Side-chain requirements for a minibinder against an Exiguobacterium helix-turn-helix protein

A surface built largely of β-strands, on which hydrophobic side chains lie among acidic and basic ones, poses a double problem: a binder must cover the nonpolar groups without leaving charges buried and unpaired. The site considered here, on the helicase helix-turn-helix domain-containing protein of Exiguobacterium, is of this kind.

Target sequence: MSMNQQNRHVLVANKVLIAMSGLTRWTKREESFMYEQHHYNIPGPFLALKWTKSRIRHLLTLLSHCDDKGMLSLVESEALADHARTSVRSLHDNLRLFEQAGLIRYDFHFTGVLSIELIDYLSNYRDLTEESGSIGSKTGYTSIWCGMIRHLMEIDHVNILRVALRALVQVERDIHVQSQEKAILTYDEVKGFLPRYCGHRLAVKGMLDQLSRLFDVQLVEDTKDFLSAVKDNISLKRRIHTVTRPLMFQMKIGEQVDSRRIREAERASTLIGWFDLREVARDFVDFDLLEVPQSSLKSLSDTYGFEACDEVLRSIRNDFLRYGERLQETDVYSLFFQSPVLYLNERLRRLSEKLAIA

Starting minibinder sequence: SKARARGMRKAYNLFVRSMQELMAKADGRPPALQRRLFRAQRASLKRQLEELARRYPVLTQDDVDQHLRAFREAFRFRYGL

The two are predicted to dock like this:
Amino acid sequence: MSMNQQNRHVLVANKVLIAMSGLTRWTKREESFMYEQHHYNIPGPFLALKWTKSRIRHLLTLLSHCDDKGMLSLVESEALADHARTSVRSLHDNLRLFEQAGLIRYDFHFTGVLSIELIDYLSNYRDLTEESGSIGSKTGYTSIWCGMIRHLMEIDHVNILRVALRALVQVERDIHVQSQEKAILTYDEVKGFLPRYCGHRLAVKGMLDQLSRLFDVQLVEDTKDFLSAVKDNISLKRRIHTVTRPLMFQMKIGEQVDSRRIREAERASTLIGWFDLREVARDFVDFDLLEVPQSSLKSLSDTYGFEACDEVLRSIRNDFLRYGERLQETDVYSLFFQSPVLYLNERLRRLSEKLAIA
Amino acid sequence: SKARARGMRKAYNLFVRSMQELMAKADGRPPALQRRLFRAQRASLKRQLEELARRYPVLTQDDVDQHLRAFREAFRFRYGL
């Protein structure tokens, strides 16, 4: 069902991922904590919770299943718990904690069926605010492909999961926004996300090595290389407050799990599919009637993925080739000619429901 | 019973599909239109649930009424109406 359907891509504010990765008052790196909290403007409710493994998993599950307004309508507790690999009781306990913290509201309609709202979704979970008539992000957000979500749910150790989340943020910042070849986390930064007992150099390296399915990590121990990286990278320089060891982890992300690259490729293919449909349709209908904003098509691609979008778009294109202008006279396509975006979303939802049942 | 489980699953699927159809029409619309669309969609859901209950006699009128109440509750949760 689209209510239980996992989004193809989860777009989540960096500040949420930073908070879940362990930027809380239990860390011993007070200067790093104050910098990260202030720099990312992390909302108080995210800092008030202790982010255990199950709470991280449950929030990621909610983000994986919400619509573009942050709503989960008529979802099943069992399906959400299965996605997160937890018990239903654990899910319900964490939903109460999330509600008490002001992160969500929710209501059960009958046993095992509920609706959930991520409170202030665009601001809190996407870092999107409207200023001067435009919508922008000050501290950014990360795209997490549904396959990457599955990898994250397979991580059994919460500290490894926390490091994975922080590494994803740094990949987004360094590689995708700043166009660097590698993402960099310093030794002291990684220690800042971990309990005070996990700060040993070899333990930190060991946790990063356990993420080798996702990241290719190189430990750089040369002090000269560390100082050169800090000098050449103003973003890195600004976030370093404590240097107990001049060590850093240079990371690349695997192409098969590079969520941002996957999303952008799927978006581009979806746009081409739409333009191909429009080229066929213009022989039969007024070109202006089929105007769809690119942002709407990108949103459909982020939700359903290219393969589903392509199947629907090709189906409509083929119906134009078969029936021509008579499509305008059918009840089946009446919504398409009123609002192509709404029609596409309904077709995609039904297709996704079919595939989940199968 | 297995027949009851199958019937309740089909009722759930009708219920969710009806809410999805309502959302497709009502999202972003004025409250008065949202209410009108809700009433029409609920009437359609009611007919479908009653037909299902005829095919699956283990489903009672209480089961139908439960789903219709839940549909109203879900509408109020999403739209505040």
């Amino acid at each position: 069902m689209s209510m239980n359907q996992q989004n193809r891509h989860v777009l989540v504010a960096n500040k949420v991922l930073i908070a879940m990765s362990g930027l809380t008052r239990w860390t011993k790196r007070e200067e790093s904590f104050m910098y990260e909290q202030h720099h990312y403007n992390i909302p108080g409710p995210f800092l008030a919770l202790k982010w255990t493994k199950s709470r991280i998993r449950h929030l990621l599950t909610l983000l994986s299943h919400c619509d573009d307004k942050g709503m989960l309508s008529l979802v099943e507790s069992e399906a959400l718990a299965d996605h997160a690999r937890t018990s239903v009781r654990s899910l319900h306990d964490n939903l109460r904690l999330f509600e008490q913290a002001g992160l969500i509201r929710y209501d059960f309609h009958f046993t095992g069926v509920l609706s959930i709202e991520l409170i202030d979704y665009l601001s809190n979970y996407r870092d999107l605010t409207e200023e001067s008539g435009s919508i922008g992000s000050k501290t950014g957000y990360t795209s997490i492909w549904c396959g990457m979500i599955r990898h994250l749910m397979e991580i059994d150790h919460v500290n490894i999961l926390r490091v994975a989340l922080r590494a994803l943020v740094q990949v987004e910042r360094d590689i995708h926004v700043q166009s660097q070849e590698k993402a960099i986390l310093t030794y002291d930064e990684v220690k800042g996300f971990l309990p005070r007992y996990c700060g040993h150099r070899l333990a930190v390296k060991g946790m990063l090595d356990q993420l080798s399915r996702l990241f290719d990590v190189q430990l750089v121990e040369d002090t000269k290389d560390f100082l050169s990286a800090v000098k050449d990278n103003i973003s890195l320089k600004r976030r370093i407050h404590t240097v107990t060891r001049p060590l850093m982890f240079q990371m690349k992300i695997g192409e098969q799990v590079d969520s941002r690259r996957i999303r952008e490729a799927e978006r581009a293919s979806t746009l081409i599919g739409w333009f191909d449909l429009r080229e066929v349709a213009r022989d039969f209908v007024d070109f202006d009637l089929l105007e769809v904003p690119q942002s709407s098509l990108k949103s459909l691609s982020d939700t359903y993925g290219f393969e589903a979008c392509d199947e629907v778009l090709r189906s409509i294109r083929n119906d134009f080739l078969r029936y021509g202008e008579r499509l305008q006279e059918t009840d089946v396509y009446s919504l398409f000619f009123q609002s192509p975006v709404l029609y596409l979303n309904e077709r995609l939802r039904r297709l996704s429901e079919k595939l989940a049942i199968a | 019973s297995k027949a009851r489980a199958r019937g309740m699953r089909k009722a759930y699927n009708l219920f969710v599909r009806s809410m999805q159809e309502l959302m497709a029409k009502a999202d972003g619309r004025p409250p008065a239109l949202q209410r009108r669309l809700f009433r029409a969609q609920r009437a359609s859901l009611k007919r479908q649930l009653e037909e299902l209950a005829r095919r699956y006699p283990v489903l009672t009128q209480d089961d139908v009424d439960q789903h219709l109440r839940a549909f109203r509750e879900a509408f109020r949760f999403r739209y505040g109406l």

The 81-residue binder meets the target with helices 1 and 3. Each trial compares a variant with the reference, meaning the best design up to that point. All structures and outcomes are computational predictions, untested by experiment.

Trial 1. The form carrying Arg17→Lys and Gln66→Glu is predicted to grip the target more tightly. In helix 1, Arg17 forms a salt bridge with target Glu353, whereas Lys17 has no steady partner. In helix 3, Glu66 rests against target Phe110 as glutamine does. These contacts do not explain the gain, and neither replacement can be credited alone. Both are carried forward.

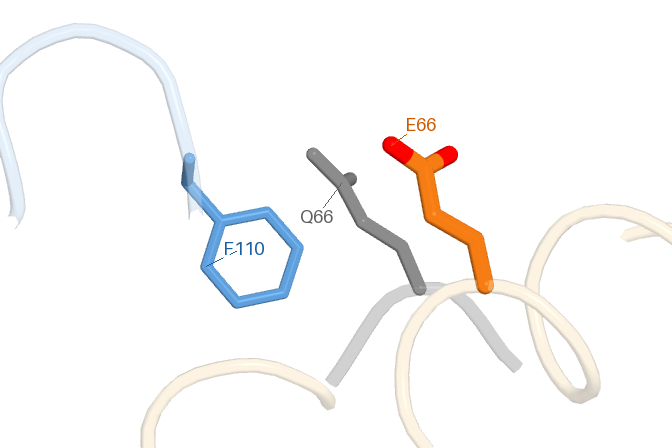
Gln66→Glu beside target Phe110, with the old side chain gray, the new one orange and the target blue. Throughout, dashed lines are the polar contacts of just the one model drawn; the text goes by what most predictions agree on, which may be fewer bonds.

Trial 2. In the presence of Arg69→His, Ala70→Val and Phe77→Tyr, all in helix 3, predicted binding is greatly diminished, and no reliable complex emerges. In the reference, Arg69 grazes target His109 and Ala70 meets target Phe110. Phe77 lies against the target strand residues Met71, Arg105, Tyr106, Asp107, Ser115, Ile116 and Glu117, with a backbone hydrogen bond to Arg105. An added hydroxyl may fit poorly in such close surroundings, although the three effects cannot be separated.

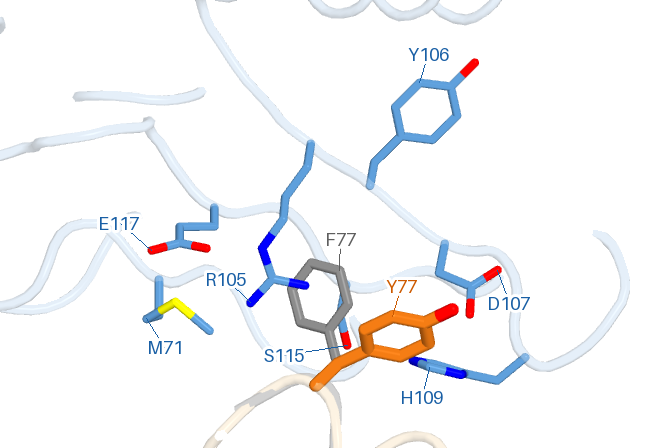
Phe77→Tyr, superposed on the reference pose, among target Met71, Arg105, Asp107 and Ser115.

Trial 3. When Met19→Leu and Ala70→Ser are applied, contact with the target is expected to weaken sharply. Met19, in helix 1, touches target Leu74 in the reference, and Ala70 touches target Phe110, but the variant cannot be placed with confidence. Either branching at position 19 or a polar hydroxyl facing an aromatic ring could be responsible. The reference stands.

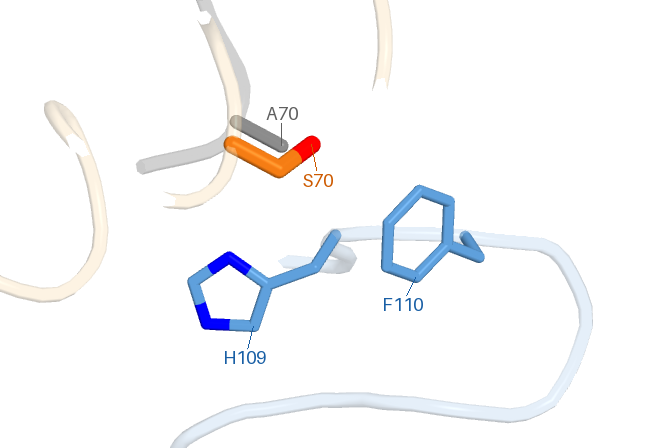
Ala70→Ser near target His109 and Phe110.

Trial 4. If the binder undergoes Met19→Phe, its complex is predicted to form more readily. The ring keeps methionine's contact with target Leu74 and also reaches target Ser73, which suggests that a broader, more rigid hydrophobic group covers this strand better. The variant becomes the reference.

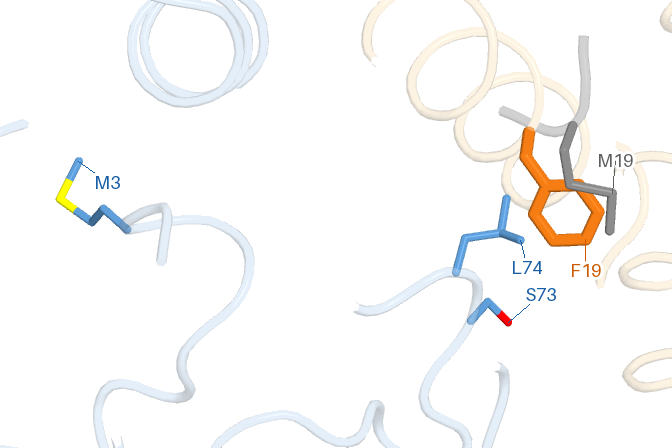
Met19→Phe with target Met3, Ser73 and Leu74.

Trial 5. Set against the reference, Ala74→Tyr is computed to be far worse. The alanine, in helix 3, sits against target Leu74 and His109, while the tyrosine variant has no dependable placement. A phenol ring probably exceeds the space between helix and strands, and alanine is retained.

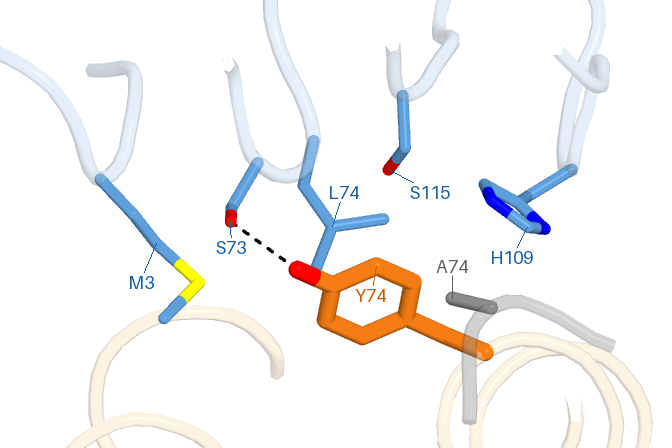
Ala74→Tyr with target Ser73, Leu74, His109 and Ser115.

Trial 6. The Phe77→Gln form is predicted to grip the target far less tightly, with no well-defined bound arrangement. This single replacement isolates the importance of Phe77, which stays. A flexible, polar amide presumably cannot reproduce the fit of a flat ring across target Met71, Arg105 to Asp107 and Ser115 to Glu117.

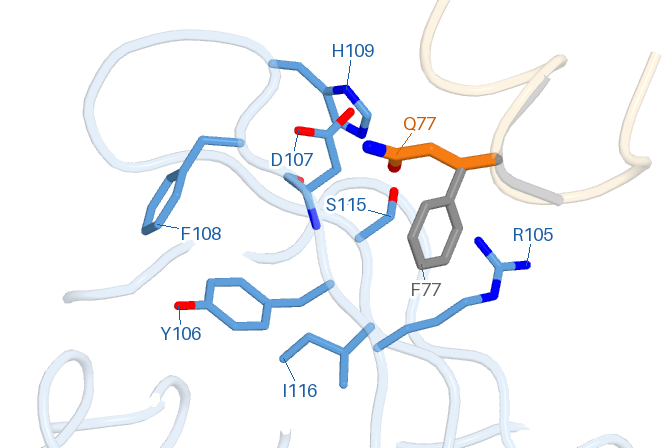
Phe77→Gln, superposed on the reference pose, near target Arg105, Tyr106, Asp107 and Ser115.

Trial 7. With Ala70→Thr and Phe77→Asp present, modelled binding appears severely diminished, and the binder's position becomes uncertain. Threonine adds a branched, polar group where alanine meets target Phe110. Aspartate removes the ring and would bring a negative charge near target Asp107 and Glu117. Both may contribute, and neither is kept.

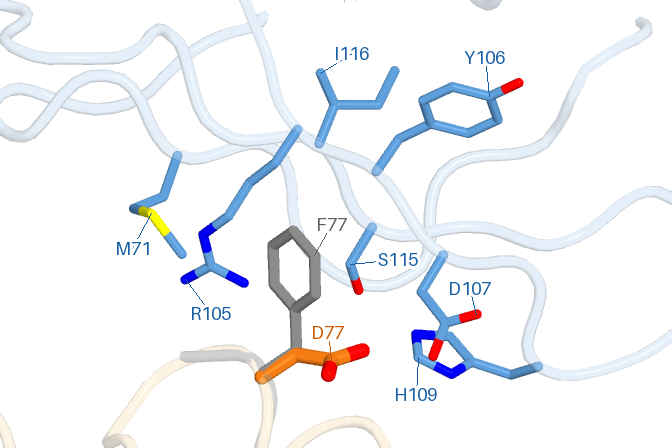
Phe77→Asp, overlaid on the reference pose, with target Met71, Arg105, Asp107 and Ile116.

Trial 8. When His67→Phe, Arg69→Pro and Phe77→Glu are applied, the interaction is expected to weaken greatly. In the reference, His67 leans on target Phe110 and Arg69 has no lasting contact; the variant yields no trustworthy complex. Loss of the Phe77 ring could suffice, as trial 6 suggests, and proline may also distort helix 3. The reference is unchanged.

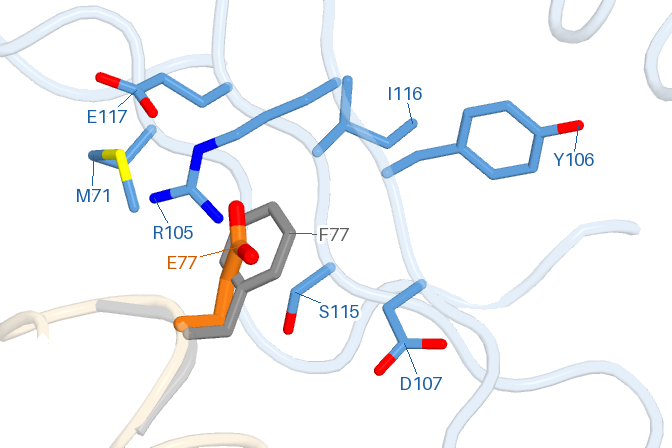
Phe77→Glu, overlaid on the reference pose, with target Arg105, Asp107, Ser115 and Glu117.

Trial 9. If the binder undergoes Glu66→Asn and Arg78→Asp, its complex is predicted to form far less readily, and its geometry is unresolved. Glu66 only brushes target Phe110. Arg78, in helix 3, forms a salt bridge with target Asp67, lies against target Met71 and hydrogen-bonds to target Ser73, despite the nearby positive charge of target Lys69. Reversing the charge opposite Asp67 is the likelier cause, and neither replacement is retained.

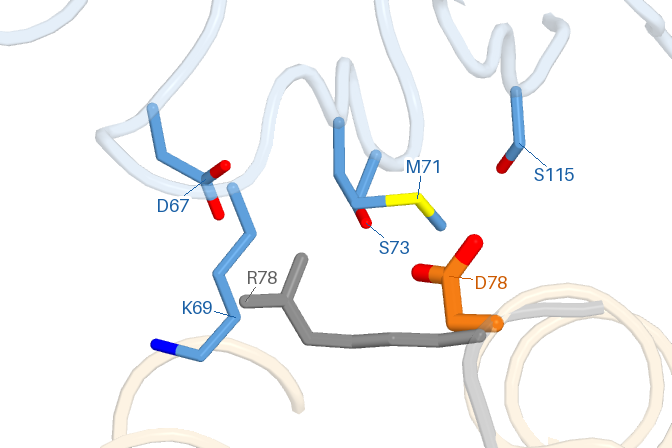
Arg78→Asp, superposed on the reference pose, with target Asp67, Lys69, Met71 and Ser73.

Trial 10. Relative to the reference, Arg78→Ser is computed to be much worse, again without a reliable placement. Serine is uncharged and short, so the loss probably reflects removal of the salt bridge to target Asp67 and of the long chain lying on target Met71. Arginine remains.

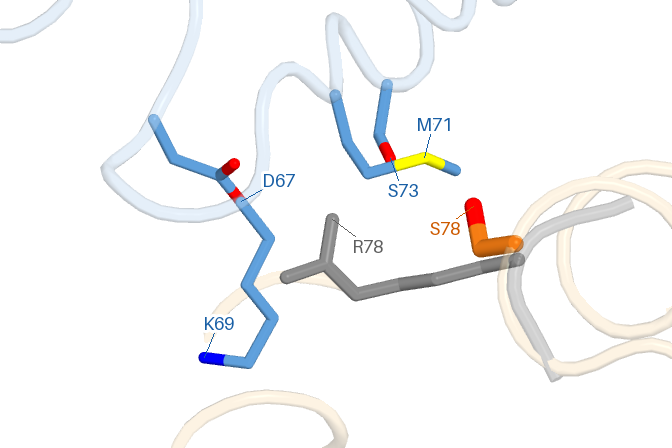
Arg78→Ser, overlaid on the reference pose, with target Asp67, Lys69, Met71 and Ser73.

Trial 11. The form with Phe77→Tyr and Arg78→Tyr is predicted to hold the target much less tightly and cannot be positioned securely. It adds a hydroxyl to the ring that spans the target strands and removes the partner of target Asp67. Since losing arginine is already costly in trial 10, the effect of Tyr77 itself remains uncertain. The reference stands.

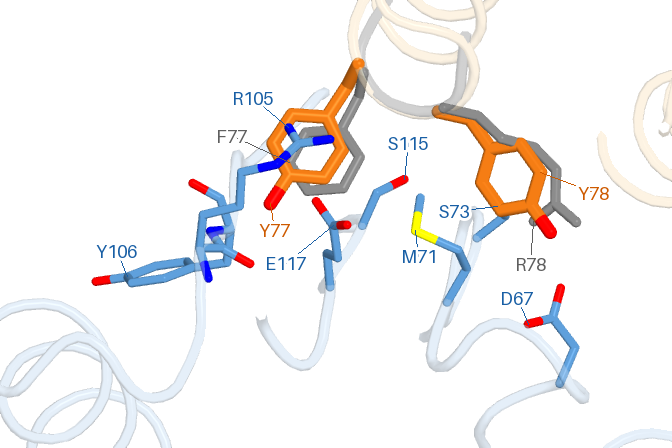
Phe77→Tyr and Arg78→Tyr, superposed on the reference pose, with target Asp67, Met71, Arg105 and Glu117.

Trial 12. In the presence of Phe15→Leu, Lys17→Arg and Ser44→Ala, modelled binding appears enhanced. Leu15, in helix 1, keeps phenylalanine's contacts with target Leu74 and Phe110, and Arg17 restores the salt bridge to target Glu353. Position 44, in helix 2, has no steady contact before or after. Elsewhere, binder Gln20 now meets target Arg349, binder Asp27 pairs with target Lys69, and binder Glu73 hydrogen-bonds to target His109. Binder Ala74 loses its contact with His109, and binder Arg78 its hydrogen bond to target Ser73. The new polar interactions may underlie the gain, but no single replacement is isolated. All three enter the reference.

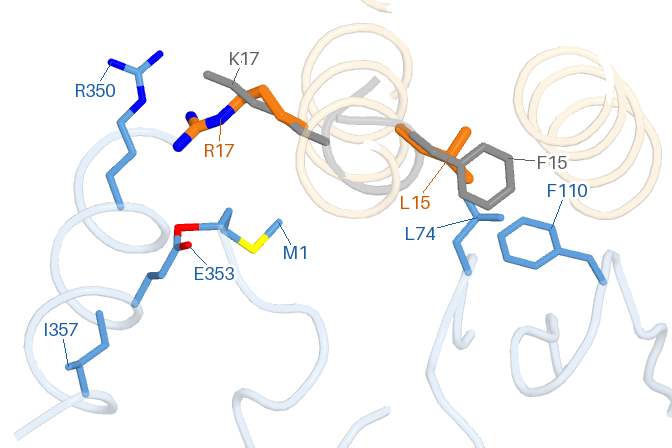
Phe15→Leu and Lys17→Arg with target Leu74, Phe110 and Glu353.

Trial 13. When Arg9→Asn is applied, predicted binding persists essentially unchanged. Arg9, in helix 1, forms a salt bridge with target Glu76, while asparagine finds no steady partner. The ion pair seems to add little, perhaps because water solvates the separate charges about as well. The reference keeps arginine.

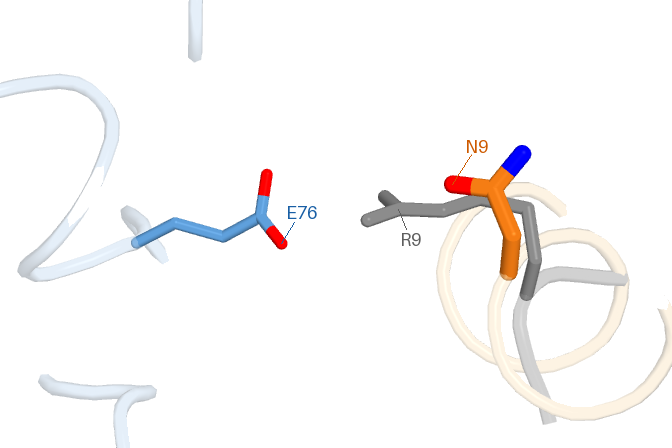
Arg9→Asn opposite target Glu76.

Trial 14. If the binder undergoes Tyr12→Phe, its complex is expected to form about as readily. This helix 1 ring still lies on target Glu76 and Val113, but the hydrogen bond to the backbone of target Leu74 is lost. The hydroxyl therefore appears dispensable, although tyrosine stays in the reference.

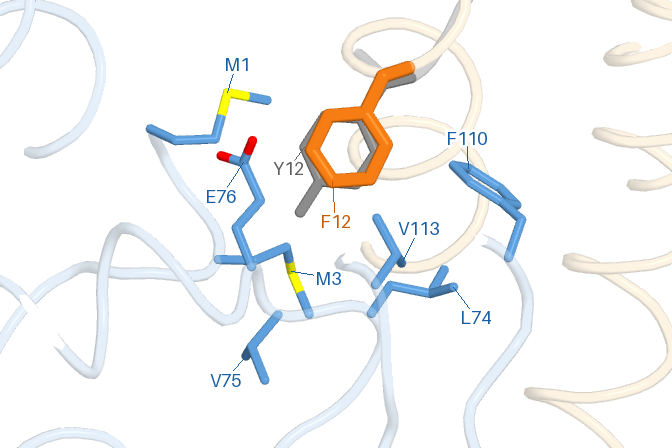
Tyr12→Phe with target Leu74, Glu76 and Val113.

Trial 15. Compared with the reference, the combination of Tyr12→Lys, Ala70→Val and Arg78→Asp is computed to be worse. Lys12 gains a salt bridge to target Glu76 but gives up target Val113 and the hydrogen bond to target Leu74. Val70 keeps alanine's contacts with target His109 and Phe110, while binder Glu73 ceases to rest on His109. Asp78 still touches target Met71 and gains a hydrogen bond to target Ser73, but loses the salt bridge to target Asp67. That loss is a plausible contributor, given trial 10, and none of the three is adopted.

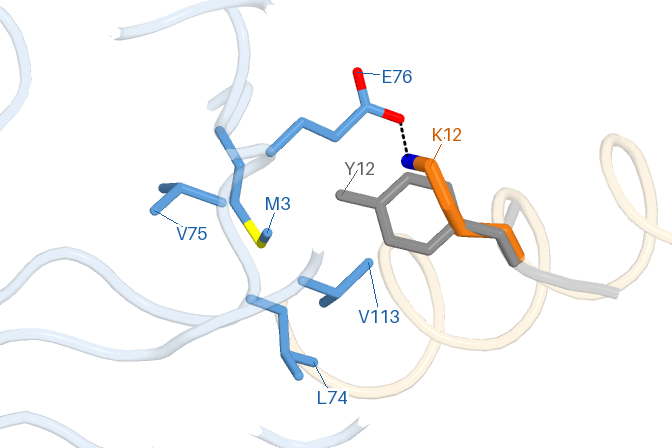
Tyr12→Lys with target Leu74, Glu76 and Val113.

Trial 16. The form bearing Arg4→Tyr and Glu73→Ser is predicted to grip the target about as tightly. Position 4, in helix 1, makes no steady contact in either form. Ser73, in helix 3, touches and hydrogen-bonds to target His109 as glutamate does. His109 also exchanges binder Ala70 for Ala74 as a neighbour, and binder Arg78 regains its hydrogen bond to the target's own Ser73. These shifts appear to balance, and the reference is retained.

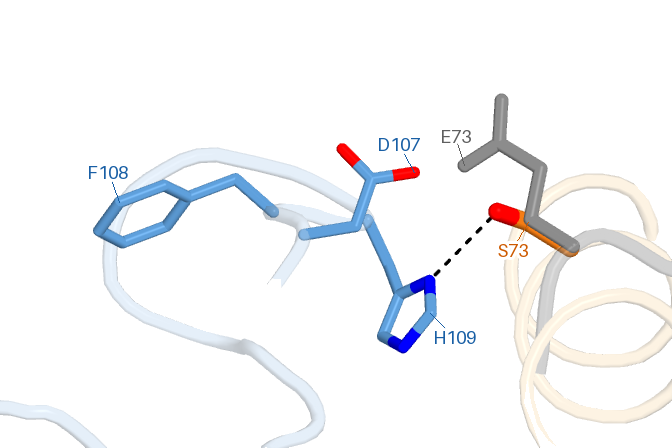
Glu73→Ser beside target Asp107, Phe108 and His109.

Trial 17. With Glu73→Gln present, modelled binding appears largely unaffected. The amide preserves both the contact and the hydrogen bond with target His109, suggesting, as serine does, that no negative charge is needed here. The reference does not change.

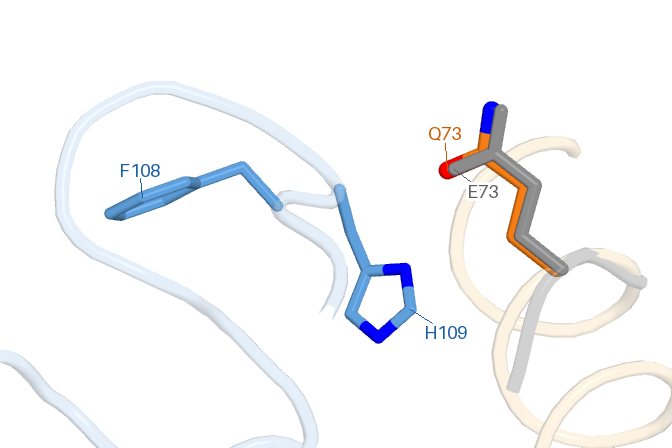
Glu73→Gln beside target Phe108 and His109.

The best design of the series is the reference established in trial 12. It differs from the start by Phe15→Leu, Met19→Phe, Ser44→Ala and Gln66→Glu, and is predicted to bind far better, with a confidently modelled interface.

Final sequence: SKARARGMRKAYNLLVRSFQELMAKADGRPPALQRRLFRAQRAALKRQLEELARRYPVLTQDDVDEHLRAFREAFRFRYGL

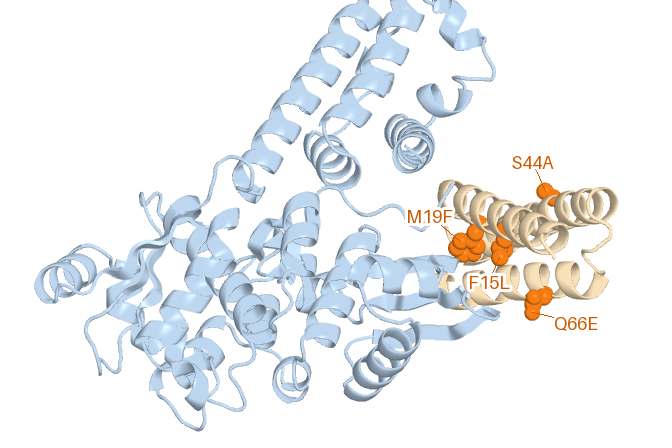
The final complex, with the target pale blue, the binder pale orange and the side chains that differ from the start as orange spheres.

The predictions favor a binder anchored by helix 3, with phenylalanine at position 77 lying across the target strands, arginine at 78 reaching target Asp67, and a small alanine at 74 against target Leu74. Alanine is also the safest choice at 70, although its alternatives appear only alongside other replacements. On helix 1, they favor phenylalanine over methionine at 19, and accept leucine at 15 and either tyrosine or phenylalanine at 12. Binder Arg17 pairs with target Glu353, but its separate value is unresolved. The salt bridge from position 9 appears optional, and position 73 accepts several side chains able to hydrogen-bond to target His109. The predictions disfavor polar or acidic residues in place of Phe77, loss of arginine at 78, and a bulky ring at 74.